# Designing a nanobody against VapC

The target is the tRNA(fMet)-specific endonuclease VapC.

Target sequence: MLKFMLDTNICIFTIKNKPASVRERFNLNQGKMCISSVTLMELIYGAEKSQMPERNLAVIEGFVSRIDVLDYDAAAATHTGQIRAELARQGRPVGPFDQMIAGHARSRGLIIVTNNTREFERVGGLRTEDWS

Starting nanobody, numbered sequentially along the chain: QVQLVESGGALVQPGGSLRLSCAASGFTFSRYVMRWYRQAPGKEREWVAAITALRDGTTYEDSVKGRFTISRDDARNTVYLQMNSLKPEDTAVYYCAAQISIAYLGQPGASTKLHWGQGTQVTVSS

Predicted complex (target, then binder):
Amino acid sequence: MLKFMLDTNICIFTIKNKPASVRERFNLNQGKMCISSVTLMELIYGAEKSQMPERNLAVIEGFVSRIDVLDYDAAAATHTGQIRAELARQGRPVGPFDQMIAGHARSRGLIIVTNNTREFERVGGLRTEDWS
Amino acid sequence: QVQLVESGGALVQPGGSLRLSCAASGFTFSRYVMRWYRQAPGKEREWVAAITALRDGTTYEDSVKGRFTISRDDARNTVYLQMNSLKPEDTAVYYCAAQISIAYLGQPGASTKLHWGQGTQVTVSS
Repeated sequence: MLKFMLDTNICIFTIKNKPASVRERFNLNQGKMCISSVTLMELIYGAEKSQMPERNLAVIEGFVSRIDVLDYDAAAATHTGQIRAELARQGRPVGPFDQMIAGHARSRGLIIVTNNTREFERVGGLRTEDWS
Repeated sequence: QVQLVESGGALVQPGGSLRLSCAASGFTFSRYVMRWYRQAPGKEREWVAAITALRDGTTYEDSVKGRFTISRDDARNTVYLQMNSLKPEDTAVYYCAAQISIAYLGQPGASTKLHWGQGTQVTVSS
């Protein structure tokens, strides 16, 4: 049933409805989407450091209520370690949280939804889409 | 043991109204986001509405917005879906689901697992 794992930027674009194309694709794919708990961590961090933490946490809860949150588990960690080694051999660094999200999506056979397909395209065995 | 039991599904005419209920047990109801989903024959299950534990925020899928209202009664451990102006395309098995609020995920043993009810059939036809 799940098909797509959204990265952090796509979540933010959906919440803000900017660009509108992202929220349109989000609405069309209800029931098929998730985020990694790594993405949840990033969203929580943004709210906690903001001027209005309580308000922004409630916004995040509203967004998260429409999707699944998947726990980052040992399978995700295994794929992340493989990806990290693969990218190191290529000399092409990727941010540590993006590596974890990529490993998580690949471990579950999910498509990564991102506005930065260049970064994720380097990862073997990982499909990407840009909804922006 | 978590249990969610939907009720109130029926056969109704287009334009009619129906109220679904979902009785919950086995968890602290006020700490959970409650959701409604539906599944039409031959289609994938789709999200319909949600009500948060924090500030009782409501969200709706576009095709039901303005026609459906989700609400919760924490004293009765029950979530409701009021469905007005029903259309044949609303015909589906309706499921409630529960997921712990992000405010309570830091507790030992907390899980993001979505818990499902058994479903109740809604049929809209003349």

Every effect described here rests on a computed assessment of a predicted interface, so neither structures nor outcomes are measured.

## CDR2, CDR3 and the target helix around E61

What happens when L54N puts a polar side chain into the binder's CDR2? The substitution is predicted to be deleterious. Binder L54 rests against target E61 and hydrogen-bonds to it through the backbone, whereas the asparagine candidate cannot be placed reliably. Asparagine has the same backbone, so the loss of leucine's nonpolar shape is the likelier cause. The starting sequence remains the working design.

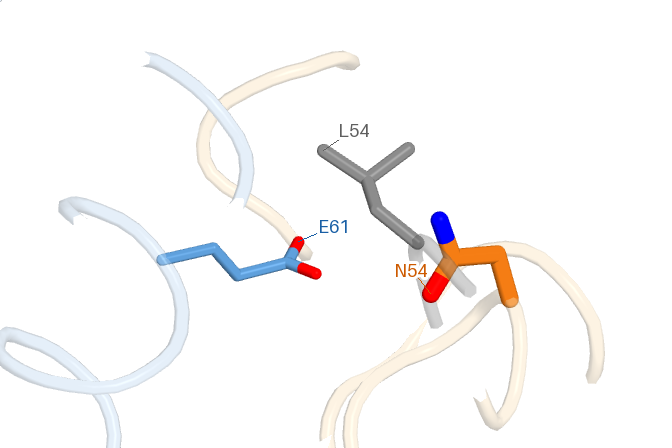
L54N laid onto the earlier pose beside target E61, with the old side chain gray, the new one orange and the target blue. Dashes in these pictures mark polar contacts in a single prediction; the text counts only contacts that most of the models share.

Does it matter if I102V trims one carbon from a CDR3 side chain? This change is predicted to be beneficial, and it enters the working design. Binder I102 lies against target I60 and E61. Valine gives up I60, stays against E61 and adds a backbone hydrogen bond to it. The smaller side chain may let the loop settle more comfortably on the helix.

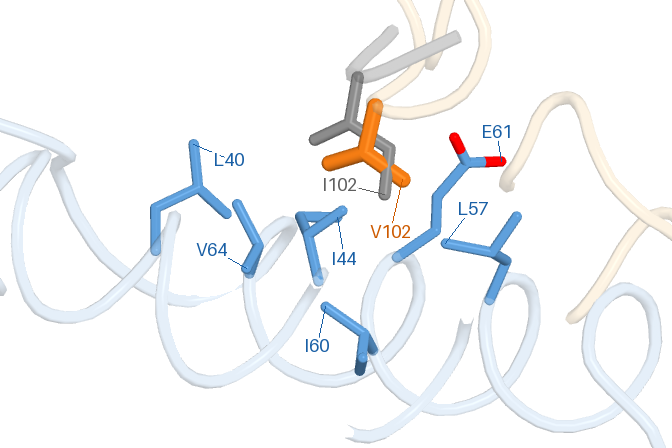
I102V among target L40, I44, L57, I60, E61 and V64.

How does T52K fare, bringing a positive charge near the target's glutamate? It is predicted to be strongly deleterious. Binder T52 sits directly against target E61, and with lysine there is no dependable binding pose. Opposite charges can attract, but this spot probably lacks room for so long a side chain.

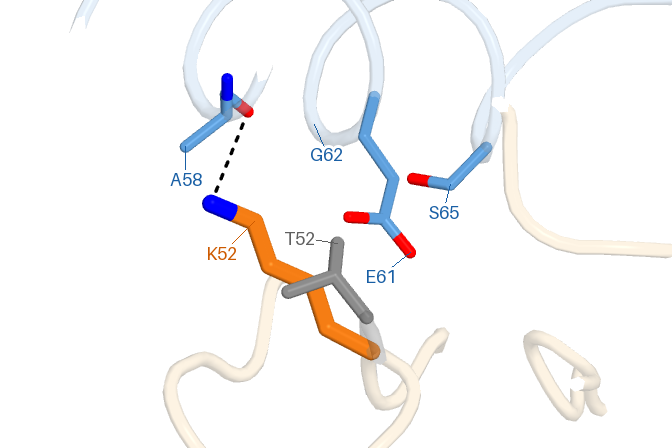
T52K with target A58, E61, G62 and S65.

What about L54I+R55Y, which reshapes two neighbors in CDR2? The prediction is strongly deleterious. In the working design, binder L54 covers target L57, A58 and E61, while binder R55 leans on target R55 and A58. The candidate's placement is uncertain. Either isoleucine's earlier branch or tyrosine's ring could spoil the fit, and the pair cannot tell us which.

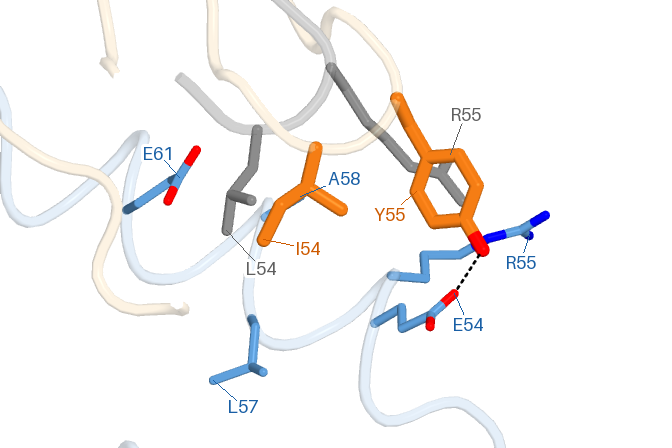
L54I+R55Y facing target E54, R55, L57, A58 and E61.

What follows when T59V+S101N replaces a hydroxyl side chain in each loop? Together they are predicted to be strongly deleterious. Binder T59 touches target R66, and binder S101 hydrogen-bonds to target E61, but the candidate has no trustworthy pose. Serine's short reach may suit that bond better than asparagine's, although neither substitution is tested alone.

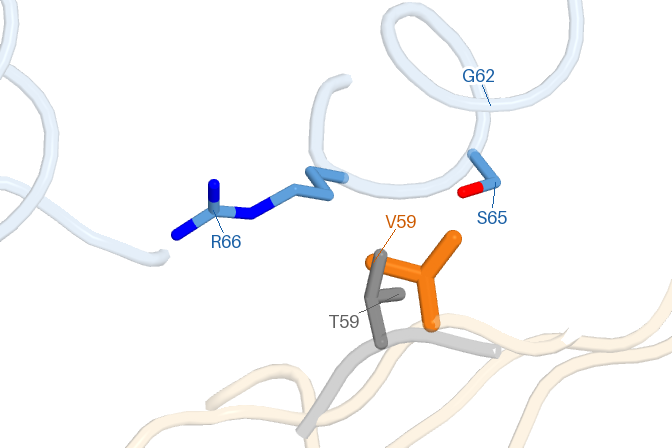
T59V near target G62, S65 and R66.

## Along the helix from target R55 to S65

Suppose V33I+R55E enlarges a CDR1 side chain and reverses a CDR2 charge: what then? The pair is predicted to be beneficial, and both are carried forward. Binder I33 keeps valine's contact with target E61 and also reaches S65. Binder E55 stays against target A58 but no longer leans on target R55. Elsewhere, binder A50 now meets target S65, and binder V102 meets target V64. Fuller packing and relief of repulsion between two arginines are both plausible contributors.

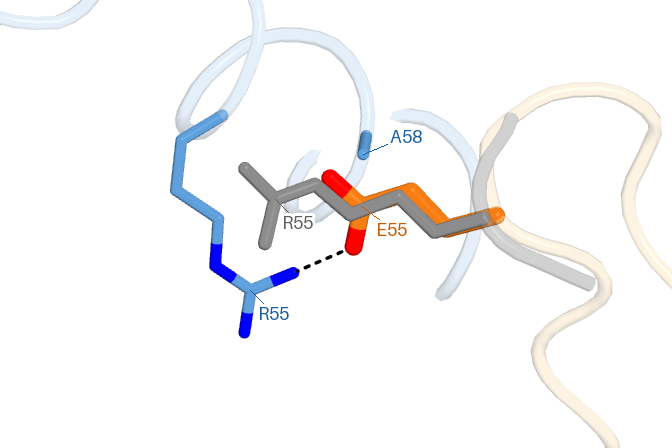
Binder R55E beside target R55 and A58.

With binder I33 in place, what is the effect of restoring two starting residues through E55R+V102I? It is predicted to be deleterious, so binder E55 and V102 stay. Arginine touches target A58 just as glutamate does. Isoleucine keeps the backbone bond to target E61, but trades target V64 for L57 and I60. That bond is therefore not unique to valine, and touching more residues need not mean a better fit.

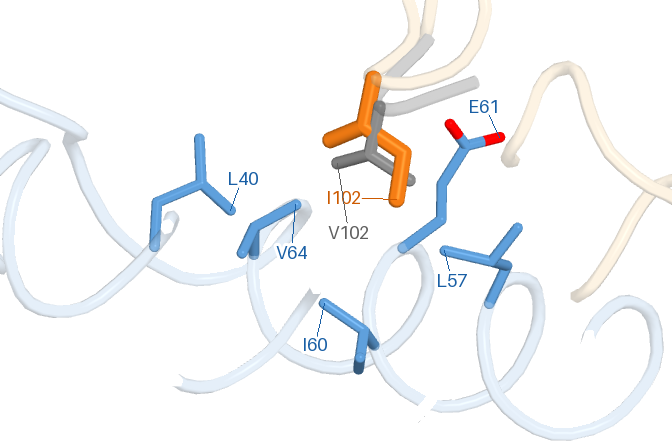
V102I surrounded by target L40, L57, I60, E61 and V64.

## CDR3 beside target V64 and V69

How does the interface respond to Q99R+I100V, near the start of CDR3? This candidate is predicted to be strongly deleterious. Binder Q99 only grazes target V64 and V69, whereas arginine presses on V64 and hydrogen-bonds to the target backbone at V64 and I67. Binder position 100 has no lasting contact either way.

The new bonds come with losses elsewhere. Binder E44 loses its bond to the backbone of target M1, binder A50 leaves target S65, and binder L54 leaves target L57.

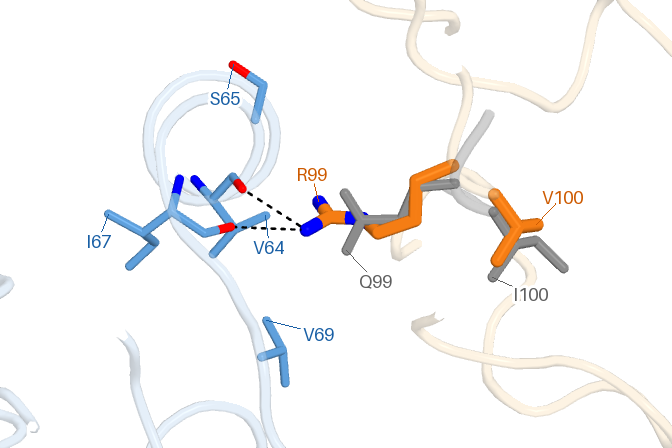
Q99R+I100V with target V64, S65, I67 and V69.

And if the arginine has a different partner, in Q99R+V102I? The predicted effect is again strongly deleterious. Binder R99 bonds to the backbone of target V64. Binder I102 gains target I60 but loses V64 and the backbone bond to E61. The same outlying contacts disappear as in the previous candidate, which suggests that accommodating arginine shifts the whole nanobody.

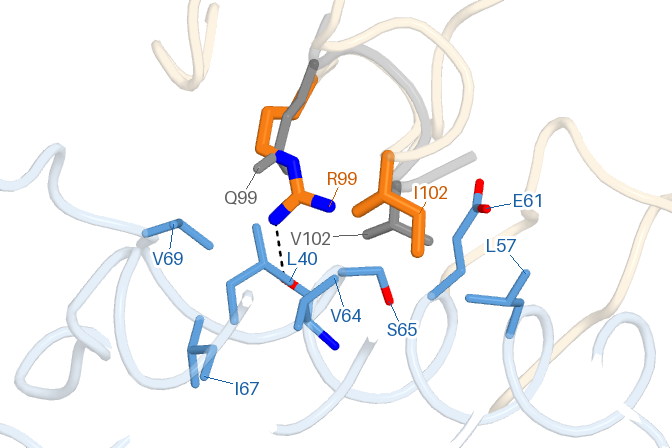
Q99R+V102I with target L40, L57, E61, V64, S65, I67 and V69.

What does a flexible, uncharged side chain do here, as in Q99M? It is predicted to be neutral, and the working design keeps glutamine. Methionine only brushes target V64, so one marginal contact replaces another.

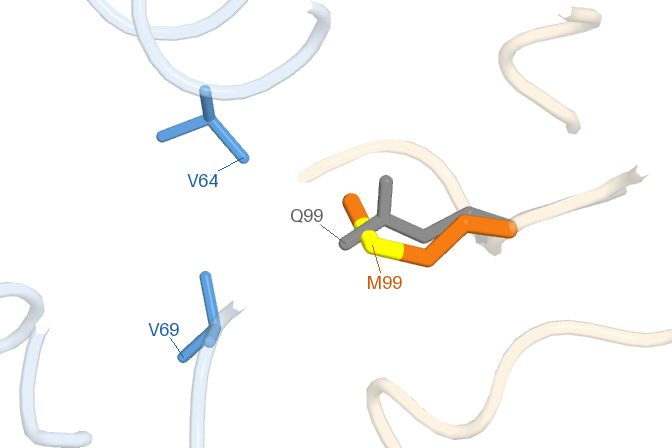
Q99M beside target V64 and V69.

Is the answer any different for D56N+Q99M? This combination is predicted to be beneficial, and both substitutions join the working design. Binder M99 still just skims target V64, and neither aspartate nor asparagine at binder position 56 holds a contact. Since Q99M alone is neutral, the gain appears to come from D56N, at least alongside methionine. The contacts do not reveal why.

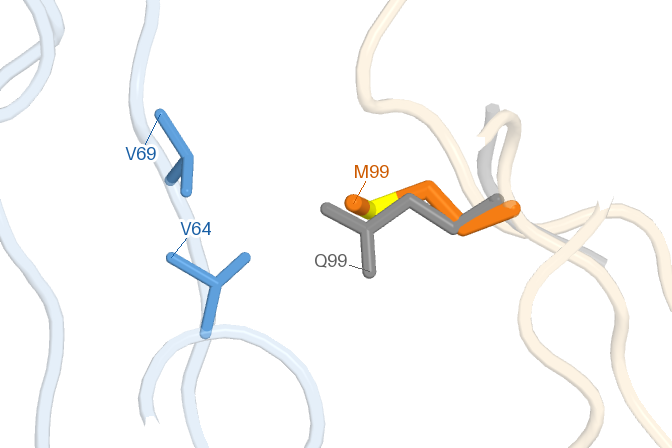
Q99M, from the paired candidate, near target V64 and V69.

## The loops flanking target E61 and the rest of CDR3

What comes of L54Y+S101R, with larger side chains in both loops? The outcome is predicted to be strongly deleterious. Binder Y54 touches target E61 and bonds to the backbone of target G62, but lacks leucine's contacts with L57 and A58. Binder R101 replaces serine's hydrogen bond with a salt bridge to target E61, and binder R35 gains one to target D68.

Meanwhile, binder W47 parts from target R66, and binder T52 and A53 lose their hold on target E61. The added bulk seems to displace a close fit that the salt bridges cannot make up for.

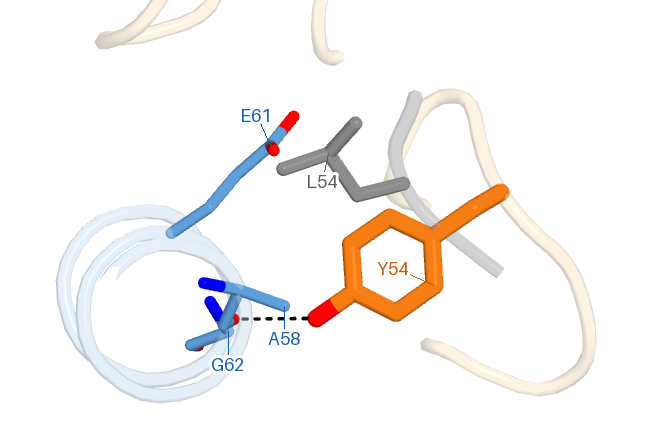
L54Y with the old binder laid onto the new pose, near target A58, E61 and G62.

What if A53Y+L54G moves the bulk one position along CDR2? That is predicted to be strongly deleterious. Binder A53 and L54 both offer backbone hydrogen bonds to target E61, and the candidate has no convincing placement. Glycine removes leucine's packing and may loosen the loop, while tyrosine may crowd it.

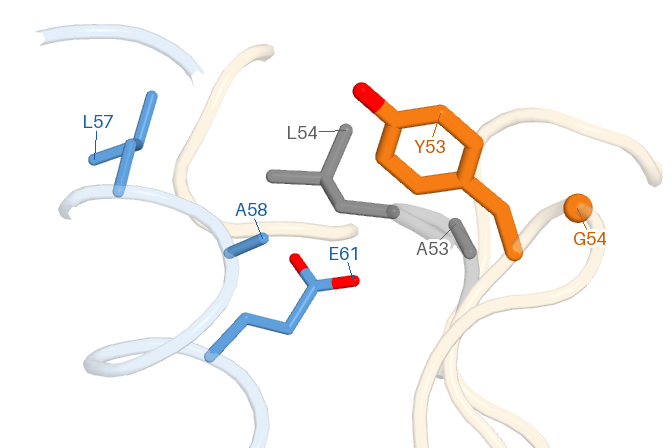
A53Y+L54G laid onto the earlier pose, with target L57, A58 and E61.

How does I100P+S111T, at two separated CDR3 positions, turn out? The prediction is beneficial, and the working design takes both. Neither position keeps a contact with the target before or after, so contacts do not explain the gain. Proline restricts the backbone and threonine adds a branch beside it, so either might steady the loop.

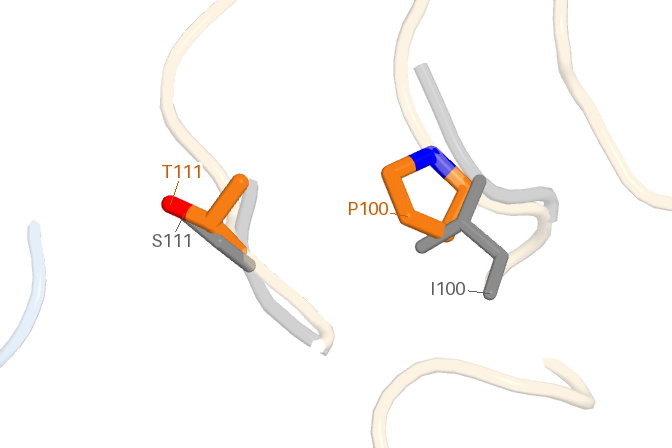
I100P+S111T, with no target residue close enough to be drawn.

Where does M99Y+V102K lead, adding a ring and a charge to CDR3? It is predicted to be strongly deleterious. Binder M99 hardly meets target V64, but binder V102 now nestles among target L57, E61 and V64. No reliable complex emerges for the candidate. Lysine may be too long and polar for that largely nonpolar niche, though tyrosine could also contribute.

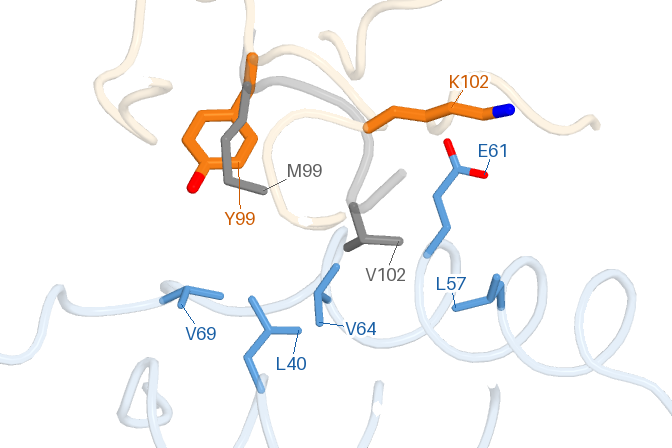
M99Y+V102K with target L40, L57, E61, V64 and V69.

What does L54Y do by itself? Alone, it is predicted to be strongly deleterious. Leucine's packing on target L57, A58 and E61 and its backbone bond give way to a glancing touch on E61. Binder E55 also loses target A58. Tyrosine thus needs no help from S101R to upset this region, probably because its ring fits the helix poorly.

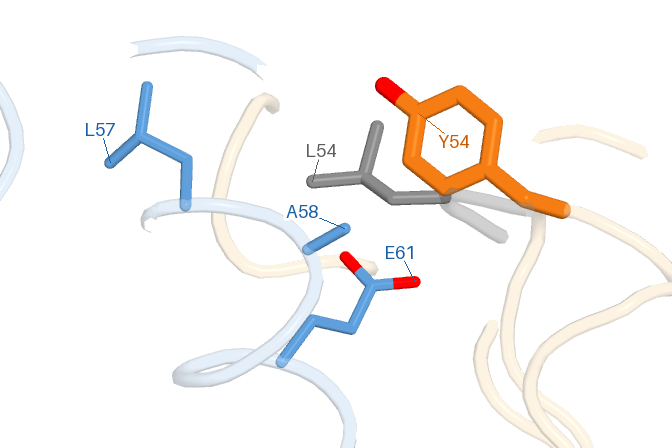
L54Y facing target L57, A58 and E61.

How does V102I+T112G compare, enlarging one CDR3 side chain and removing another? The pair is predicted to be strongly deleterious and is not kept. Binder I102 retains the backbone bond to target E61 but exchanges target V64 for I60. Binder T112 rests on target V69 and hydrogen-bonds to its backbone and to target D71, and glycine keeps none of this. Losing that anchor plausibly adds to the cost of isoleucine.

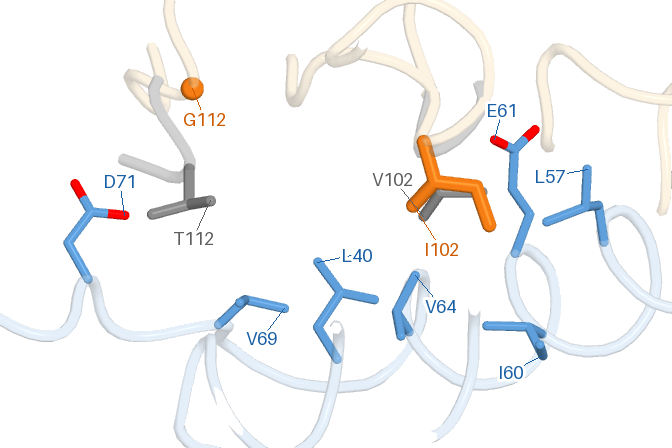
V102I+T112G with target L40, L57, I60, E61, V64, V69 and D71.

## The whole interface

The best design carries V33I+R55E+D56N+Q99M+I100P+I102V+S111T. Together these are predicted to be strongly beneficial relative to the start, and the interface is modelled with confidence.

Final sequence: QVQLVESGGALVQPGGSLRLSCAASGFTFSRYIMRWYRQAPGKEREWVAAITALENGTTYEDSVKGRFTISRDDARNTVYLQMNSLKPEDTAVYYCAAMPSVAYLGQPGATTKLHWGQGTQVTVSS

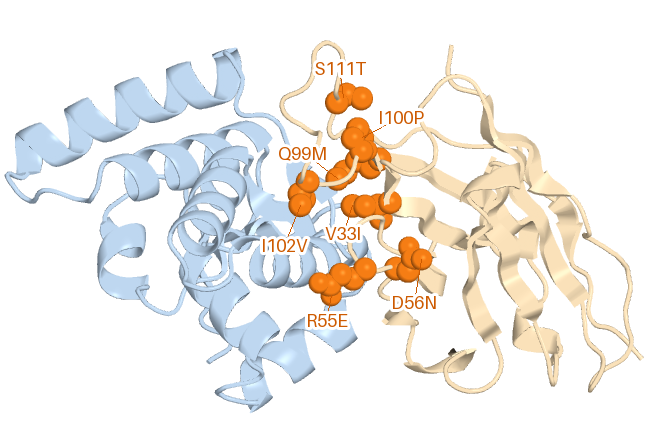
The final complex, with the target pale blue, the binder pale orange and side chains that differ from the start as orange spheres.

So what does VapC want from a binder? The predictions favor a close fit around target E61, with hydrogen bonds from binder S101 and the backbones of A53, L54 and V102, and packing from I33 and T52. The clearest preferences in the binder are leucine over asparagine or tyrosine at 54, valine over isoleucine at 102, and compact threonine over lysine at 52.

Around this center, the favored design pairs an acidic binder E55 with target R55 in a salt bridge. Binder I33 and A50 cover target S65, while binder W47 and T59 lie against target R66. Binder R35 bonds to the target backbone at V64, S65 and I67, binder E44 holds target M1, and the small, polar binder T112 engages target V69 and D71. Loop positions without direct contacts, such as binder 56, 100 and 111, are also worth varying.

The predictions disfavor candidates that crowd target E61 with aromatic or long, positive side chains, put arginine at binder 99, or reduce a contacting residue to glycine. They favor preserving the existing fit over gaining a hydrogen bond or salt bridge at its expense.